The target is a type II toxin-antitoxin system toxin of the RelE/ParE family, from Enterobacterales: MACYKLTEDAREDLREIKGFSLKQFGGLVARDYLAGMRVTLQHLAEMPHMGTDEAEDLLPGVWSFPYMSHAIYYRVVTEGITVIGIIHQSRLPRRLLNRER

The starting binder is a 93-residue minibinder: MSSKELKEKAIELLEKFIKEIEELKKNGASKDEIKKKLKKMKKELKKIFKKLAELGMPDYKVSNAISLLKFSEENPDANFDLVKRIFEEILEQ

In silico complex, binder last:
Amino acid sequence: MACYKLTEDAREDLREIKGFSLKQFGGLVARDYLAGMRVTLQHLAEMPHMGTDEAEDLLPGVWSFPYMSHAIYYRVVTEGITVIGIIHQSRLPRRLLNRER
Amino acid sequence: MSSKELKEKAIELLEKFIKEIEELKKNGASKDEIKKKLKKMKKELKKIFKKLAELGMPDYKVSNAISLLKFSEENPDANFDLVKRIFEEILEQ
């Protein structure tokens, strides 16, 4: 069964998103935002090429998919995907250049 | 006109188009012919998802559905049973 995994850096991104959403919008909005993200990650694990290939513009082997105000960055693996970053759309994804492949 | 009726229409159209695409494949149709059908599927379903968005469907569901339609148009060899299942999951909520 296809599944998704998060690198430690991507887990930290999620923690930051959860904390920010909680502070700005409250627990219900934050919970719904994260629940929708989990559904999206599962769909990407099942159909990884649904996203955009970022090899030319960012890093070889990296794909992206938009989710609300964020972009999900991931690599395709045999069993699904590995999420390497979840970056707010207003920020440049330069943070990914120093992360695990 | 209702959200429920629009979702039912979306499923009916999806099933119709996928059957037509599978028949085209069985009959040896060209990739261009299949892509034309996929482009029509995208146009028709996008209209319904835009109406569902106006009726309150969560933004991420609409965005994911549109992304899946774009993927389908570009990939005539895709697993359309899986595509259908993902669409149905988007519509179930």

The site on the target spans helical residues Gly36, Val39, Thr40, His43 and Glu46, strand residues Phe65, Pro66 and Tyr67, and loop residues Met47, His49, Met50 and Met68. The binder meets it with helices 3 and 4. All structures and binding effects here are computed, and none is measured. Each candidate is compared with the baseline, the best design so far.

Problem: What does tryptophan in place of Tyr60, on the binder's helix 3, do?

Solution: It is predicted to improve binding. Tyrosine rests against the target's Gly36, Tyr67 and Met68, and tryptophan keeps these while also reaching Val39. Glycine has no side chain, which probably leaves room for the broader ring to bury more surface. Trp60 enters the baseline.

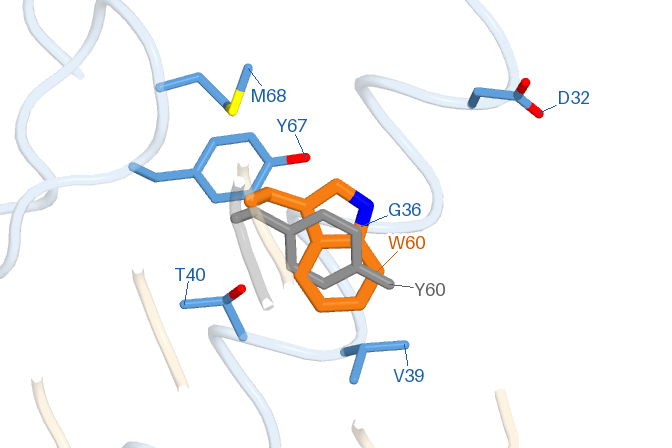
Tryptophan (new, orange) in place of Tyr60 (old, gray), with target residues including Gly36, Val39, Tyr67 and Met68 in blue. Each close-up shows one of several predicted models, with close polar atoms joined by dashes; the text goes by what most predictions agree on, which may be fewer bonds.

Problem: What about tyrosine in place of Trp60, isoleucine in place of Leu68 and aspartate in place of Glu89?

Solution: Together they are predicted to impair binding severely. Tyr60 gives up the target's Val39, while Ile68 touches Met50 as leucine did. On helix 4, Asp89 keeps the hydrogen bond to the target's His43 and adds packing against it. The smaller ring plausibly contributes, but the contacts do not explain so large a drop.

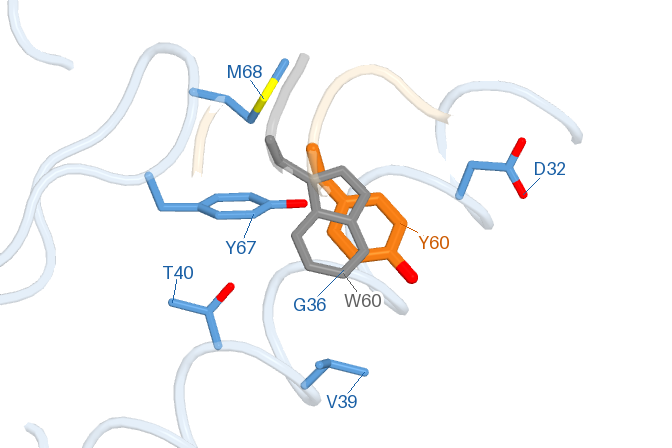
Tyrosine in place of Trp60, near the target's Gly36, Val39, Tyr67 and Met68.

Problem: How does the binder fare with threonine in place of Trp60 and tyrosine in place of Ile86?

Solution: Predicted binding is greatly impaired, and no reliable bound arrangement emerges. Threonine may be too small to cover tryptophan's patch, and tyrosine may crowd the spot where Ile86 meets the target's His43 and Met47. Either or both could be responsible.

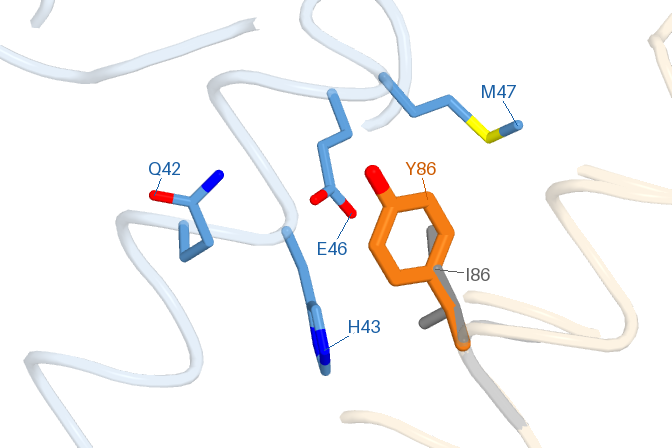
Tyrosine in place of Ile86, overlaid on the earlier pose beside the target's His43, Glu46 and Met47.

Problem: What follows from histidine in place of Ser67, on helix 3, and aspartate in place of Glu89?

Solution: This pair is predicted to improve binding. Serine touches only the target's Phe65, whereas histidine also reaches Pro66 and hydrogen-bonds to the Met50 backbone. The shorter Asp89 nestles against His43, retains its hydrogen bond and no longer sits close to the like charge of the target's Glu46. The binder's Gln93 also picks up Val39. Added contact and reduced repulsion could both help, and both substitutions join the baseline.

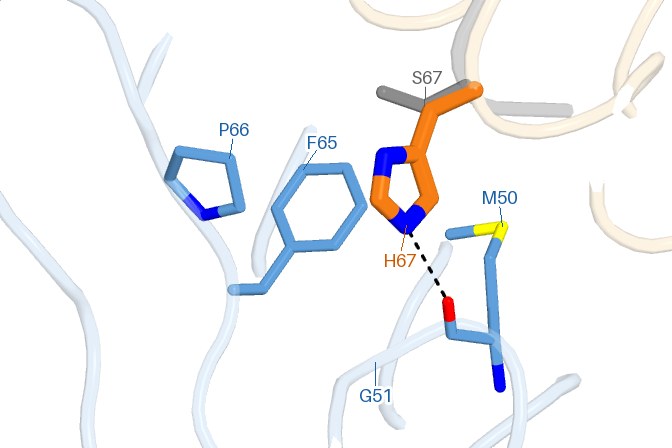
Histidine in place of Ser67, with the target's Met50, Phe65 and Pro66.

Problem: What happens with glutamine in place of Phe71, on helix 3, and isoleucine in place of Leu82, on helix 4?

Solution: Predicted binding hardly moves. Gln71 lies against the target's Met47, His49 and Met50, as the ring did, and Ile82 keeps Glu46 and Met47. Elsewhere, the binder's Ile90 gains His43, Asp59 loses Met68, and Val83 and Ile86 lose Met47. An aromatic ring seems dispensable at 71, at least in this pairing.

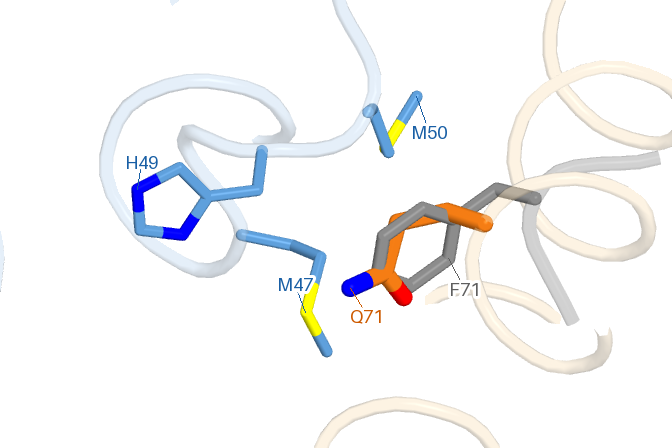
Glutamine in place of Phe71, beside the target's Met47, His49 and Met50.

Problem: What comes of serine in place of Asn64 and tryptophan in place of His67, both on helix 3?

Solution: The prediction is essentially level. Asparagine hydrogen-bonds to the target's Thr40 and leans on Phe65, while the shorter serine only grazes Thr40. Trp67 preserves histidine's contacts and adds Gly51. A loss and a gain may be cancelling.

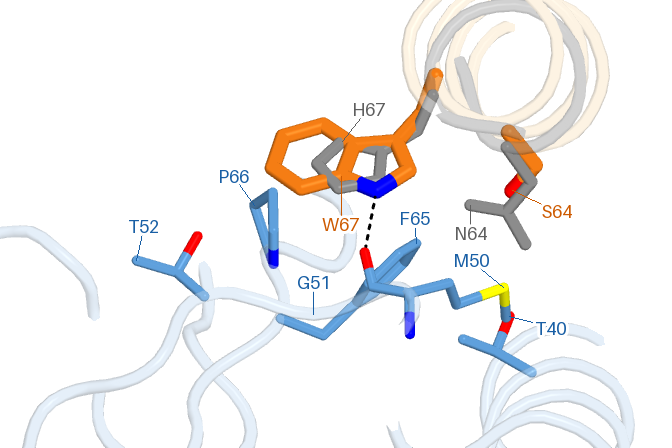
Serine in place of Asn64 and tryptophan in place of His67, near the target's Thr40, Met50, Gly51, Phe65 and Pro66.

Problem: Does valine in place of Leu55, on helix 2, matter?

Solution: It leaves predicted binding about the same. Neither side chain makes lasting contact with the target, which probably explains the indifference.

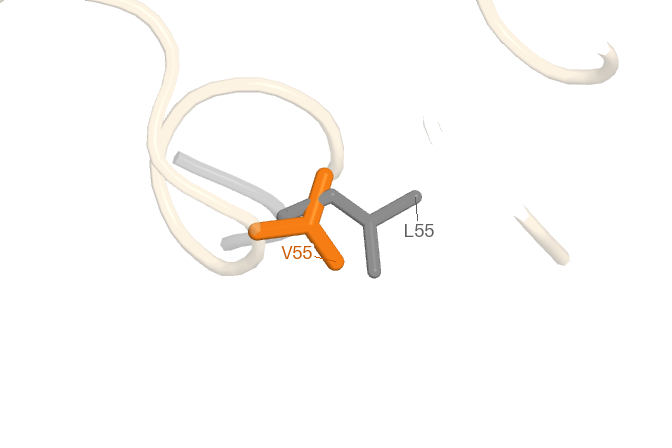
Valine in place of Leu55, with no target residue near enough to show.

Problem: What is the effect of valine in place of Leu82?

Solution: No appreciable change in binding is predicted. The smaller valine still meets the target's Glu46 and Met47. The binder's Asp59 slips off Met68, and Val83 and Ile86 off Met47, apparently at little cost.

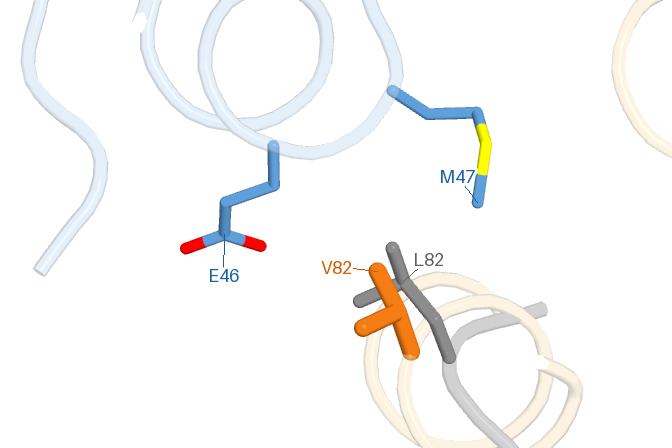
Valine in place of Leu82, beside the target's Glu46 and Met47.

Problem: And aspartate in place of Leu82?

Solution: Modelled binding holds steady. Aspartate keeps the contact with the target's Met47 but drops Glu46, as might be expected between two negative charges. Position 82 appears not to need a hydrophobic side chain.

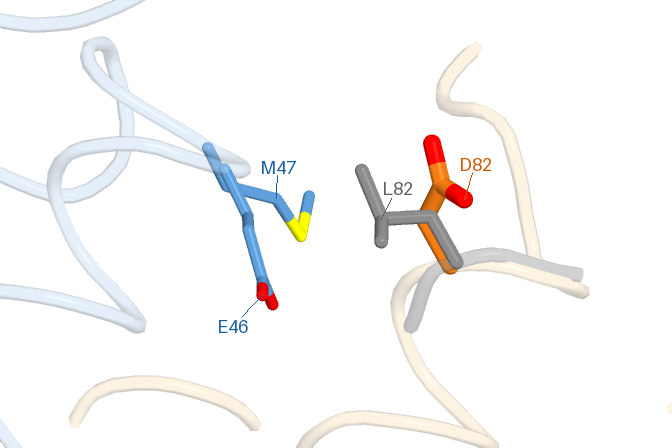
Aspartate in place of Leu82, with the target's Glu46 and Met47.

Problem: What results from glycine in place of Asp59, threonine in place of Asn79 and leucine in place of Asp89?

Solution: The combination is predicted to impair binding sharply, with no dependable pose. In the baseline, Asp59 touches the target's Met68, the loop residue Asn79 brushes Met47, and Asp89 hydrogen-bonds to His43. Leucine cannot make that bond, and glycine may loosen helix 3, but the causes cannot be separated.

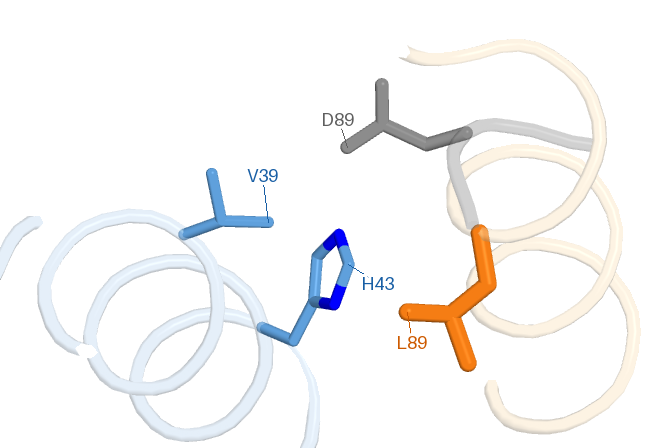
Leucine in place of Asp89, overlaid on the earlier pose near the target's Val39 and His43.

Problem: How do aspartate in place of Asn64, phenylalanine in place of Leu68 and lysine in place of the terminal Gln93 play out?

Solution: They heavily impair predicted binding. Asp64 still hydrogen-bonds to the target's Thr40 but leaves Phe65. Phe68 settles against Met50, which leucine only skims in this baseline. Lys93 loses Val39, and the binder's Asp89 stops packing against His43. Burying a charge at 64 or fitting a bulky ring at 68 might be costly, though neither is tested alone.

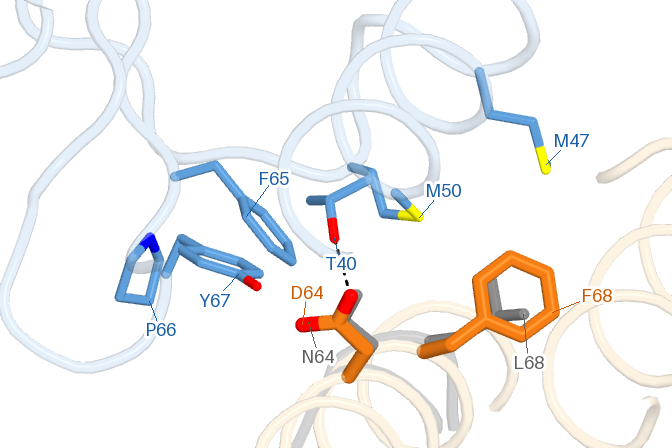
Aspartate in place of Asn64 and phenylalanine in place of Leu68, near the target's Thr40, Met47, Met50 and Phe65.

Problem: What does methionine in place of Ile86, on helix 4, bring?

Solution: Binding is predicted to stay much as it is. Methionine covers the target's His43 and Met47 just as isoleucine does, although the binder's Gln93 loses Val39. A flexible nonpolar chain seems an adequate stand-in.

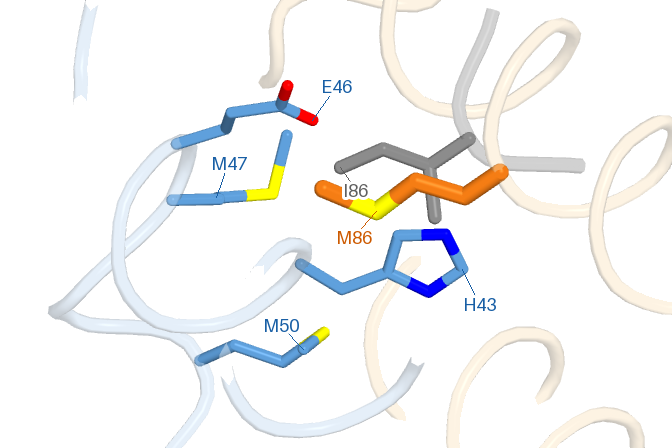
Methionine in place of Ile86, among the target's His43, Glu46, Met47 and Met50.

Problem: How does lysine in place of Leu82 compare?

Solution: It is neutral for predicted binding. Leucine's packing against the target's Glu46 and Met47 gives way to a hydrogen bond with the Glu46 backbone. Despite the opposite charges, no salt bridge appears.

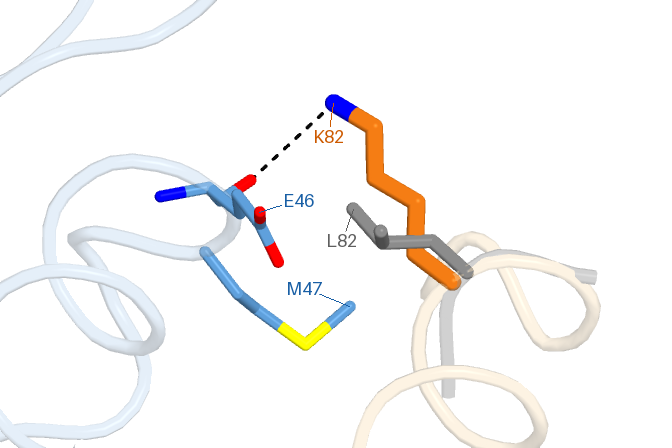
Lysine in place of Leu82, next to the target's Glu46 and Met47.

Problem: What about glutamate in place of Gln93, at the binder's tip?

Solution: The computed binding barely differs. Glutamate lets go of the target's Val39, and the binder's Asp89 loses its packing against His43. Both contacts therefore seem minor.

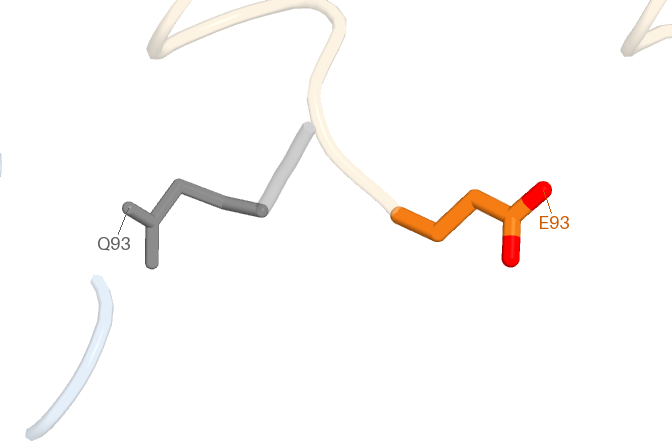
Glutamate in place of Gln93, with the old binder overlaid on the new pose and no target residue close enough to show.

Problem: What do threonine in place of Leu82 and asparagine in place of Ile86 do?

Solution: They are predicted to impair binding. Thr82 retains only the target's Met47, while Asn86 keeps His43 and Met47 and adds a hydrogen bond to Glu46. The binder's Leu68 gains Met47, and Gln93 loses Val39. Since position 82 tolerates even charged residues, the likelier cause is the polar Asn86, whose new bond may not repay the loss of nonpolar surface.

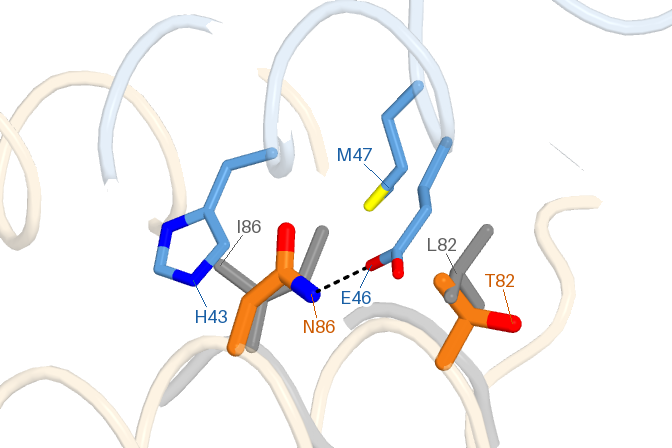
Threonine in place of Leu82 and asparagine in place of Ile86, by the target's His43, Glu46 and Met47.

Problem: What does isoleucine in place of Leu82 do by itself?

Solution: Predicted binding is practically unchanged. The isomer touches the same target residues, Glu46 and Met47, though the binder's Ile86 loses Met47. Side-chain branching seems to matter little here.

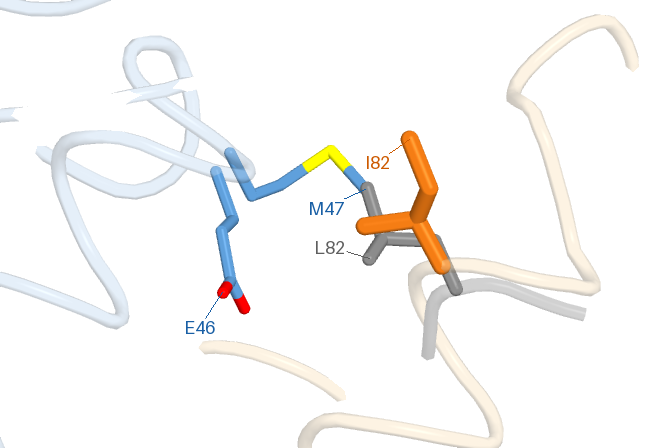
Isoleucine in place of Leu82, alongside the target's Glu46 and Met47.

Problem: What is the result of threonine in place of Leu68, on helix 3?

Solution: The candidate ties with the baseline in predicted binding. Threonine rests on the target's Met47, where leucine only skims Met47 and Met50. The binder's Ile90 gains His43, while Asp59, Val83 and Asp89 lose packing against Met68, Met47 and His43, respectively. These shifts may balance out.

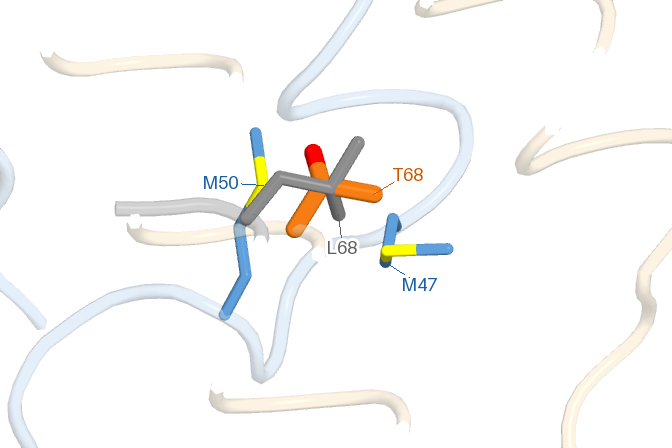
Threonine in place of Leu68, facing the target's Met47 and Met50.

Problem: What happens with aspartate in place of Trp60?

Solution: It is predicted to impair binding drastically. Aspartate still touches the target's Tyr67 and Met68 and hydrogen-bonds to the backbone of Met68 and Ser69, but abandons Gly36 and Val39. The binder's Asp59 and Gln93 lose their contacts too. This lone substitution suggests that new hydrogen bonds cannot replace the surface a large ring buries here.

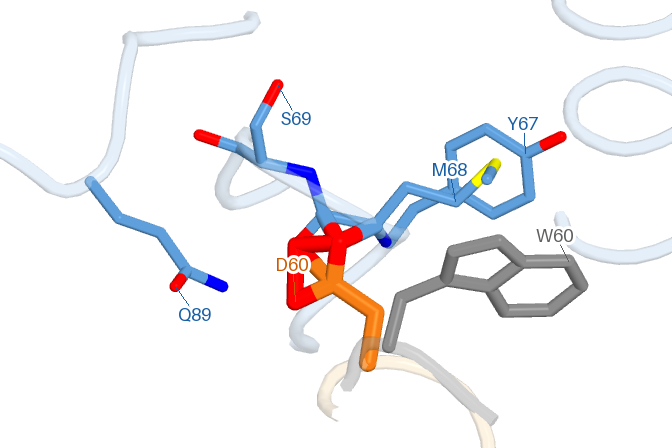
Aspartate in place of Trp60, with the old binder overlaid on the new pose near the target's Tyr67, Met68 and Ser69.

Problem: What comes of valine in place of Leu68, valine in place of Leu82 and leucine in place of Ile90?

Solution: The trio is predicted to improve binding. Val68 sits against the target's Met47 and Met50, and Leu90, on helix 4, against His43, firming up previously faint contacts. Val82 keeps only Glu46, and the binder's Asp59, Val83 and Gln93 lose their contacts. Val82 alone is neutral, so a closer fit at 68, 90 or both is the likelier explanation. All three are carried forward.

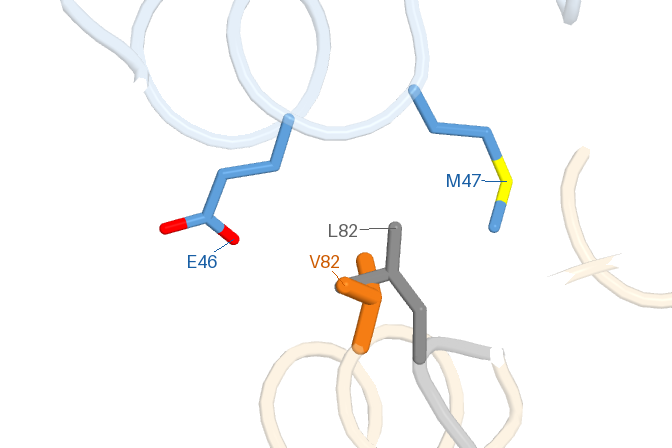
Valine in place of Leu82, shown with the target's Glu46 and Met47.

That candidate is the best overall, with a confidently modelled interface and far better predicted binding than the start. It carries Trp60, His67, Val68, Val82, Asp89 and Leu90: MSSKELKEKAIELLEKFIKEIEELKKNGASKDEIKKKLKKMKKELKKIFKKLAELGMPDWKVSNAIHVLKFSEENPDANFDVVKRIFEDLLEQ

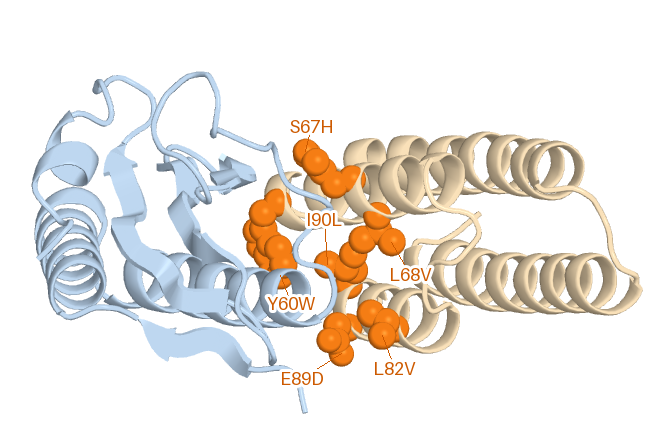
The final complex, with the target pale blue, the binder pale orange and side chains that differ from the start as orange spheres.

On the binder's helix 3, the predictions most clearly favor a large aromatic at 60, with tryptophan spanning the target's Gly36, Val39, Tyr67 and Met68. Asn64 supplies a hydrogen bond to Thr40, and a ring at 67 covers Phe65 and Pro66, although histidine's backbone hydrogen bond is absent from the final model. A compact valine at 68 and phenylalanine at 71 cover the target's Met47 and Met50.

On helix 4, they favor nonpolar residues at 86 and 90 against the target's His43, with Asp89 hydrogen-bonding to it. Arg85, never varied, forms a salt bridge with Glu46. Position 82 accepts varied chemistry.

The main thing to avoid is a small, charged residue at 60. Asparagine or tyrosine at 86, aspartate at 64, phenylalanine at 68 and leucine at 89 also deserve caution, though each is predicted to impair binding only as part of a combination.